Q: What are the two sequences?

A: The target is a DUF2487 family protein from Ignavibacteriota: MFEYPQTPLWKKLGIKEESVLMLVNPPENFIIDLGELPVGVSIQDNNAEFYDIAILFVENLDQLYEQFPSLTALIKPKNRLWVAWYKQSANIPTDVKFEKVQPLGLAEGLTDNKICALNNIWTALQFVIPVAKRKNYR

The starting binder is a nanobody, numbered sequentially along its chain: DVQLQESGGGLVQAGGSLRLSCAASGSINSMIAIGWWRQAPGKEREFVARILNVSNIKLADSVKGRFTISIDSAENTLALQMNRLKPEDTAVYYCFALLDKLYWGQGTQVTVSS

Predicted structure:
Amino acid sequence: MFEYPQTPLWKKLGIKEESVLMLVNPPENFIIDLGELPVGVSIQDNNAEFYDIAILFVENLDQLYEQFPSLTALIKPKNRLWVAWYKQSANIPTDVKFEKVQPLGLAEGLTDNKICALNNIWTALQFVIPVAKRKNYR
Amino acid sequence: DVQLQESGGGLVQAGGSLRLSCAASGSINSMIAIGWWRQAPGKEREFVARILNVSNIKLADSVKGRFTISIDSAENTLALQMNRLKPEDTAVYYCFALLDKLYWGQGTQVTVSS
Repeated sequence: MFEYPQTPLWKKLGIKEESVLMLVNPPENFIIDLGELPVGVSIQDNNAEFYDIAILFVENLDQLYEQFPSLTALIKPKNRLWVAWYKQSANIPTDVKFEKVQPLGLAEGLTDNKICALNNIWTALQFVIPVAKRKNYR
Repeated sequence: DVQLQESGGGLVQAGGSLRLSCAASGSINSMIAIGWWRQAPGKEREFVARILNVSNIKLADSVKGRFTISIDSAENTLALQMNRLKPEDTAVYYCFALLDKLYWGQGTQVTVSS
């Protein structure tokens, strides 16, 4: 029995043609995990002042609390902001888990939208501006 | 566990001002974040403002220039100064604090008449 092809990681993340993708603290081989990206995608680090999709990789809560607010300050209505942390099954010591990440997003005025495994080591939670709030953005 | 108690709500005419206060049972200076959400009847909760790490302020666009958020460390209270109030600001205002988890107050009603 053949398995159906899986949706590519970049598509699960919401990456599209011409997307600006910001990667903060990415693992060494993460770009390989993304696969073949759509036409016109650019990859930026945290020095950029704009993103369509951002992924913040954190190994501990100190990184999360230090770096997450600078990304939420840049978020616009159609943007997607992912926070990635170590999966429990990866057996890598960390104090980051869903129960720490999700409430921080709410405290920043965002809502969680979906969760996605990035690979065997990392999982990520997507934050967005709530639909009702989007009409108040300029 | 952190206990939060809002006060200062009430009825005010459009264009007026109110000052909300939130008393906390734990030290506000030890909290990762503290702030305000509001909920109007029949609507989802709406972010208003928060202070992160006692100094980093974020305000919703709808209240920028009208609302000010601050901490009074001596009184261990969070304040929300609301100026040039509009009927659209009518809501129950909830204080929240983030420490080991997210804590919420009971809410205080703000009603802005036209």

Q: Where do they meet?

A: The nanobody's CDR loops and framework cover a mostly helical target surface, including Y65, P69 and the stretch from P103 to G109. All structures and binding outcomes here are computed, not measured. Each mutation is made in the binder and compared with the baseline, the best design so far.

Q: CDR3's L102 rests on target L106. Is L102→F predicted to sacrifice binding strength?

A: Yes, it is. The ring adds contacts with target P103 and A107, so the contacts don't explain the loss. L102 stays.

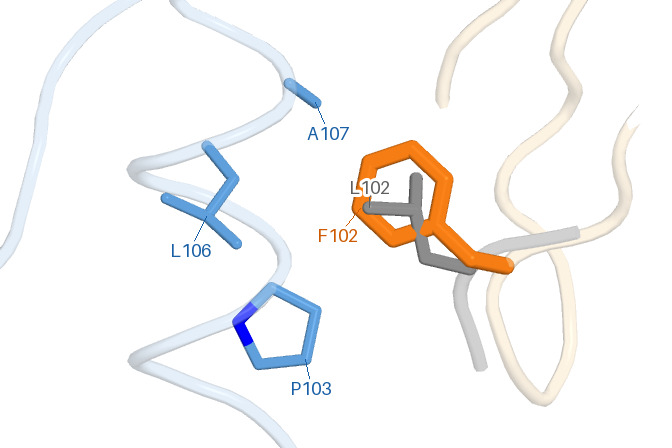
L102→F beside target P103, L106 and A107, with the old side chain gray, the new one orange and the target blue. Only one of the repeated predictions is pictured each time, with dashes for its possible hydrogen bonds; the discussion ignores those that don't recur across predictions.

Q: CDR3's L98 lies against target P103 and L104. Does predicted binding survive L98→F intact?

A: No, it weakens sharply, and no reliable bound arrangement emerges. The ring may be too bulky for this spot. L98 stays.

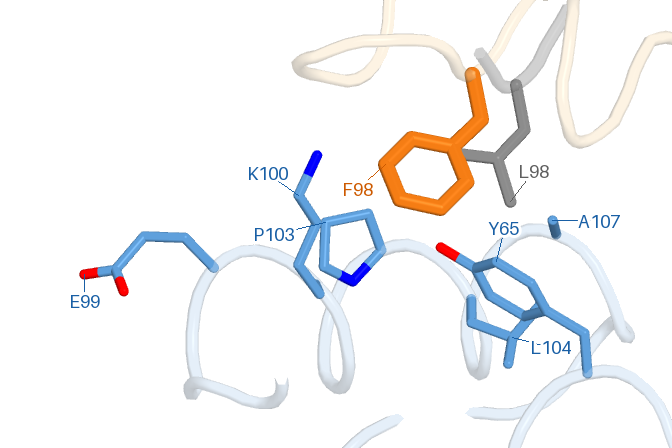
L98→F near target P103, L104 and A107.

Q: CDR2's L52 touches target P69. What is the expected effect of L52→W?

A: It is expected to enhance binding. Tryptophan hydrogen-bonds to the backbone of target Y65 and contacts Y65, F68, P69, L104 and E108. Binder W37 also gains a hydrogen bond and packing with target L106, and binder K58 a salt bridge with E108, though L98 loses target L104. The broad indole probably fills space that leucine leaves open. W52 joins the baseline.

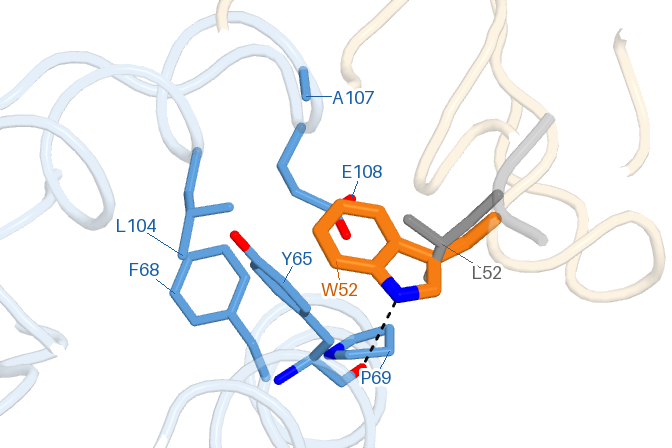
L52→W among target Y65, F68, P69, L104 and E108.

Q: CDR1's I32 leans on target Y65. Is the I32→Y design predicted to be stronger or weaker than the baseline?

A: Much weaker. Tyrosine keeps Y65 and hydrogen-bonds to target D62, and some contacts form elsewhere, but binder W52 loses target F68. The larger ring may disturb the neighboring packing. I32 stays.

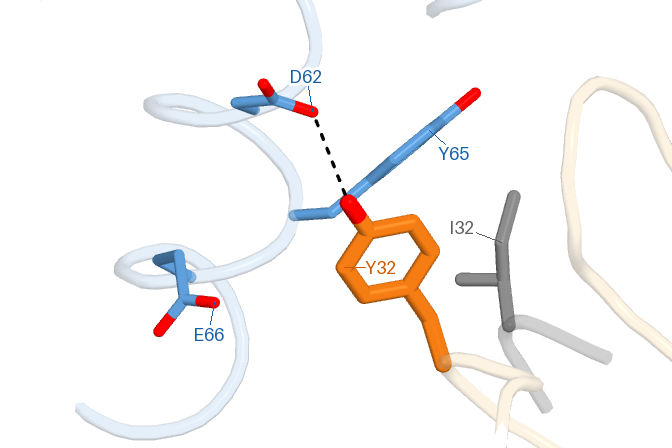
I32→Y beside target D62, Y65 and E66.

Q: CDR2's S55 has no lasting target contact, and L102 rests on target L106. Can S55→T with L102→F out-bind the baseline in the predictions?

A: Yes, it can, and both are carried forward. T55 makes no lasting contact either, while F102 reaches target P103, L106 and A107. Since L102→F alone lost ground earlier, the difference could lie in T55, the presence of W52, or both. Neither mutation can take the credit alone.

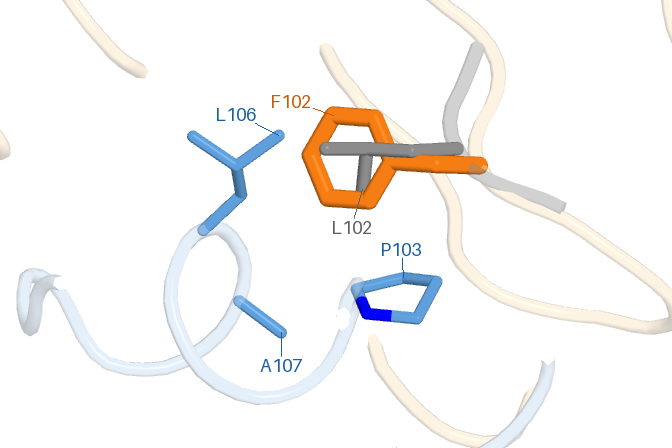
L102→F, one of the two mutations, against target P103, L106 and A107.

Q: Does I32→V, at the contact with target Y65, cost predicted strength?

A: Yes. Valine still touches Y65, but with one carbon fewer it probably covers the ring less well. I32 stays.

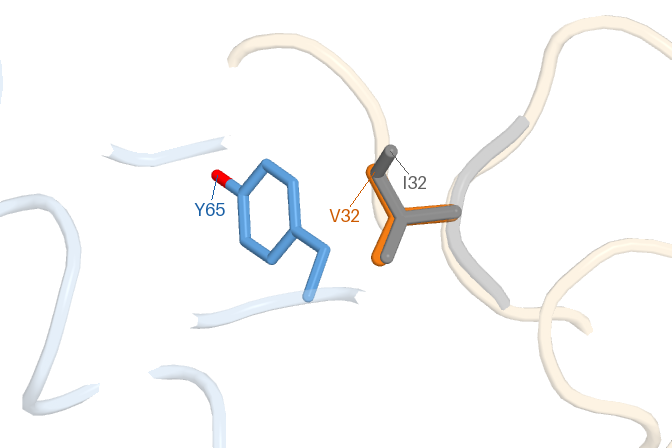
I32→V beside target Y65.

Q: CDR2's N53 has no persistent partner on the target. Does modelled binding hold up under N53→R?

A: Yes, and it improves. Arginine forms a salt bridge with target E66, its long, positive side chain apparently reaching an acid that asparagine leaves unused. R53 enters the baseline.

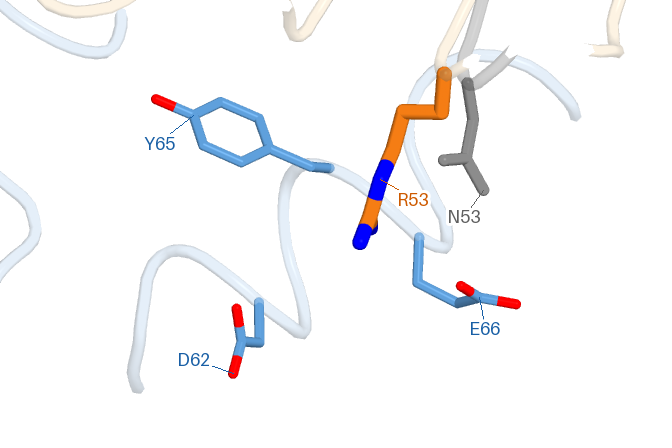
N53→R near target D62, Y65 and E66.

Q: CDR2's R50 forms a salt bridge with target E108. What should we expect from R50→K?

A: It is expected to diminish binding greatly, and no dependable complex is predicted. Lysine keeps the charge, so arginine's reach and flat, multiply hydrogen-bonding tip probably matter. R50 stays.

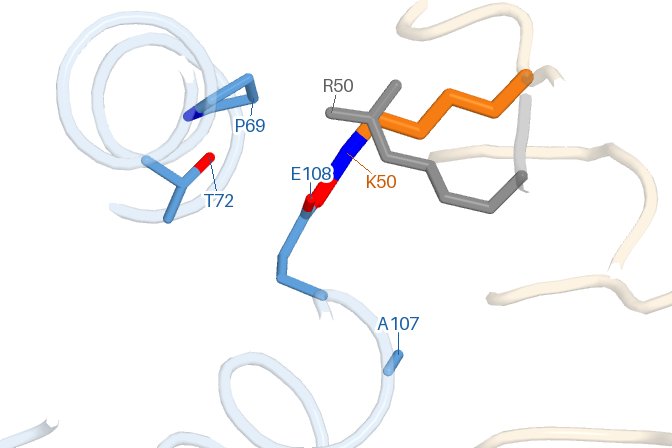
R50→K near target P69, T72, A107 and E108.

Q: CDR3's F96 sits against target A107. Does F96→Y make a stronger or a weaker predicted binder?

A: A weaker one. Tyrosine keeps that contact and adds a hydrogen bond to the A107 backbone, which may not repay the cost of taking its hydroxyl out of water. F96 stays.

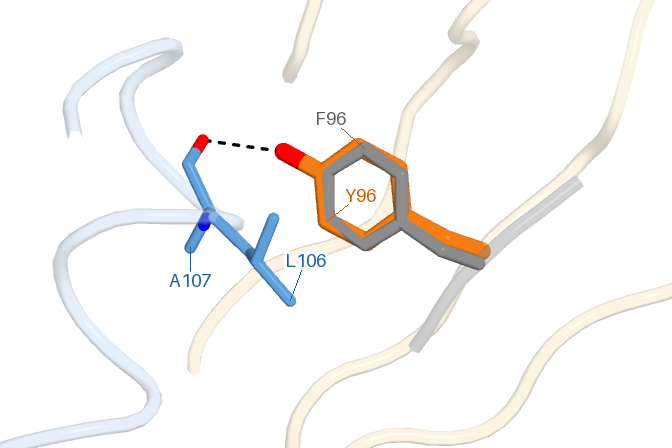
F96→Y beside target L106 and A107.

Q: I32 touches target Y65, while W52 bonds to that residue's backbone and contacts Y65, F68, P69 and E108. Can I32→Q with W52→Y beat the baseline's predicted binding?

A: No, it falls far short. Q32 still touches Y65. Y52 keeps the hydrogen bond, Y65 and P69, but trades F68 and E108 for L104, and binder W37 loses target L106. Either a polar residue at 32 or a smaller ring at 52 could be responsible. Neither is kept.

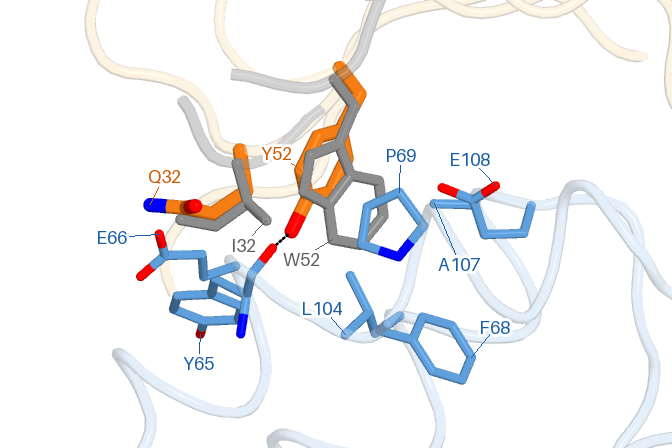
W52→Y and I32→Q near target Y65, F68, P69, L104 and E108.

Q: L98 now only grazes target P103, L104 and A107. Does L98→I give up predicted strength?

A: Yes, a great deal. I98 and binder W52 both settle against target L104, while binder F102 loses target A107. Since phenylalanine also fares badly at 98, leucine's particular shape may help its neighbors fit. L98 stays.

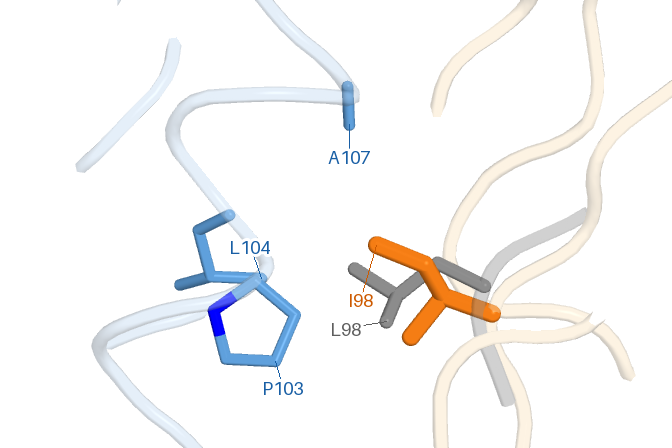
L98→I beside target P103, L104 and A107.

Q: W52 spans target Y65, F68, P69 and E108. Does predicted binding survive the reversion W52→L?

A: No, it weakens. Leucine keeps only P69. Binder L98 regains target L104, but backbone-involving hydrogen bonds vanish between binder W37 and target L106, and between binder D100 and target K100. This suggests that tryptophan steadies the wider interface. W52 stays.

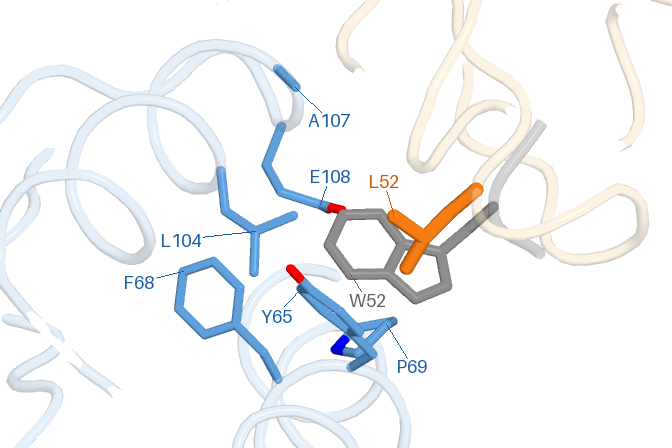
W52→L among target Y65, F68, P69, L104 and E108.

Q: F102 covers target P103, L106 and A107. What is the expected effect of F102→V?

A: Much diminished binding. Valine holds P103 and L106 but misses A107, and is probably too short for this patch. F102 stays.

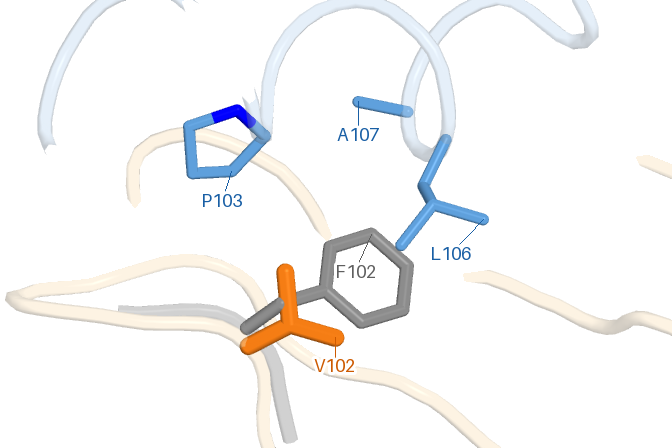
F102→V against target P103, L106 and A107.

Q: With W52 on the target's Y65 patch and F102 on its L106 patch, is W52→L with F102→M predicted to be stronger or weaker?

A: Weaker. L52 again keeps only P69, and binder D100 loses its bond to target K100, while M102 retains all three of phenylalanine's partners. W52→L weakens predicted binding by itself, so methionine's effect is unclear. Neither is kept.

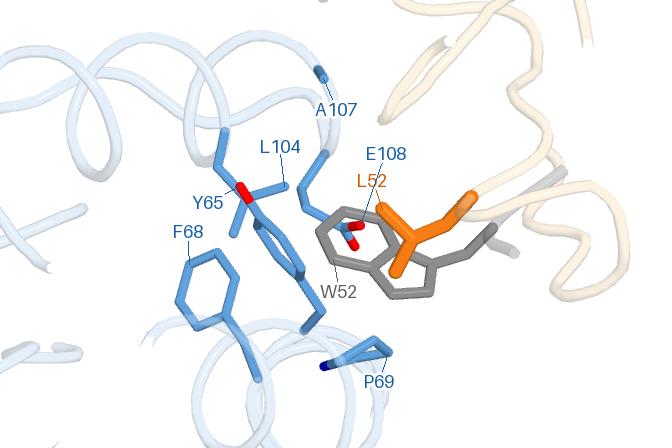
W52→L, one of the two mutations, near target Y65, F68, P69 and E108.

Q: CDR2's K58 makes a salt bridge with target E108 and a hydrogen bond to its backbone. Can K58→Y out-bind the baseline in the predictions?

A: No, it falls far short, with no trustworthy placement on the target. Losing the positive charge beside E108 is a likely cause, though the ring's bulk may contribute. K58 stays.

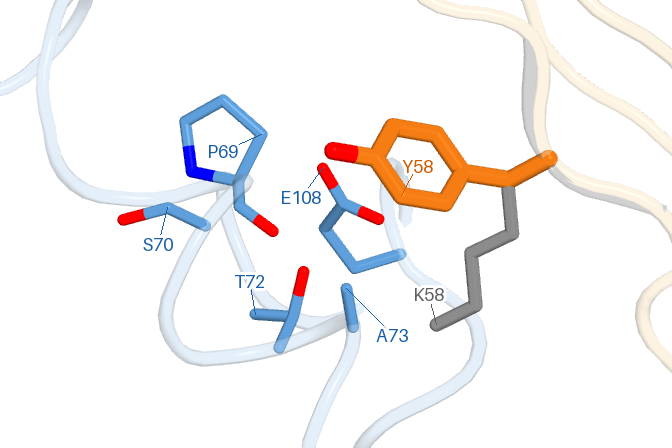
K58→Y, overlaid on the baseline's pose, near target P69, T72 and E108.

Q: Which design is best overall?

A: The one carrying L52→W, N53→R, S55→T and L102→F, which has a confidently modelled interface and is predicted to bind far better than the start: DVQLQESGGGLVQAGGSLRLSCAASGSINSMIAIGWWRQAPGKEREFVARIWRVTNIKLADSVKGRFTISIDSAENTLALQMNRLKPEDTAVYYCFALLDKFYWGQGTQVTVSS

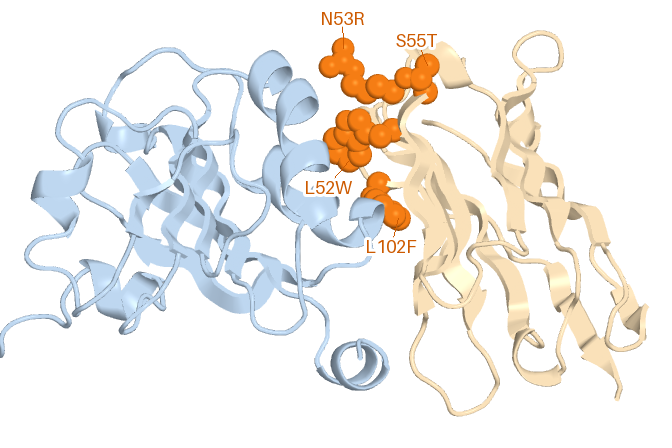
The final complex, with the target pale blue, the binder pale orange and the changed side chains as orange spheres.

Q: What does this target want from a binder?

A: The predictions favor positive partners for its acids: binder R50 and K58 at E108, and R53 at E66. They favor tryptophan at binder position 52, spanning target Y65, F68 and P69, with isoleucine at 32 against Y65.

Along the target's P103 to G109 stretch, they favor closely fitted nonpolar side chains: leucine at 98, phenylalanine at 96 and, in the final context, phenylalanine at 102. Framework W37 and F47 also cover this stretch, and binder E46 pairs with target K133, though these three are untested.

The predictions disfavor larger rings at 32 and 98, shorter side chains such as valine at 32 and 102, and tyrosine at 58 or 96. Even the conservative swaps R50→K and L98→I carry a large predicted cost, and an extra hydrogen bond is no guarantee of a gain.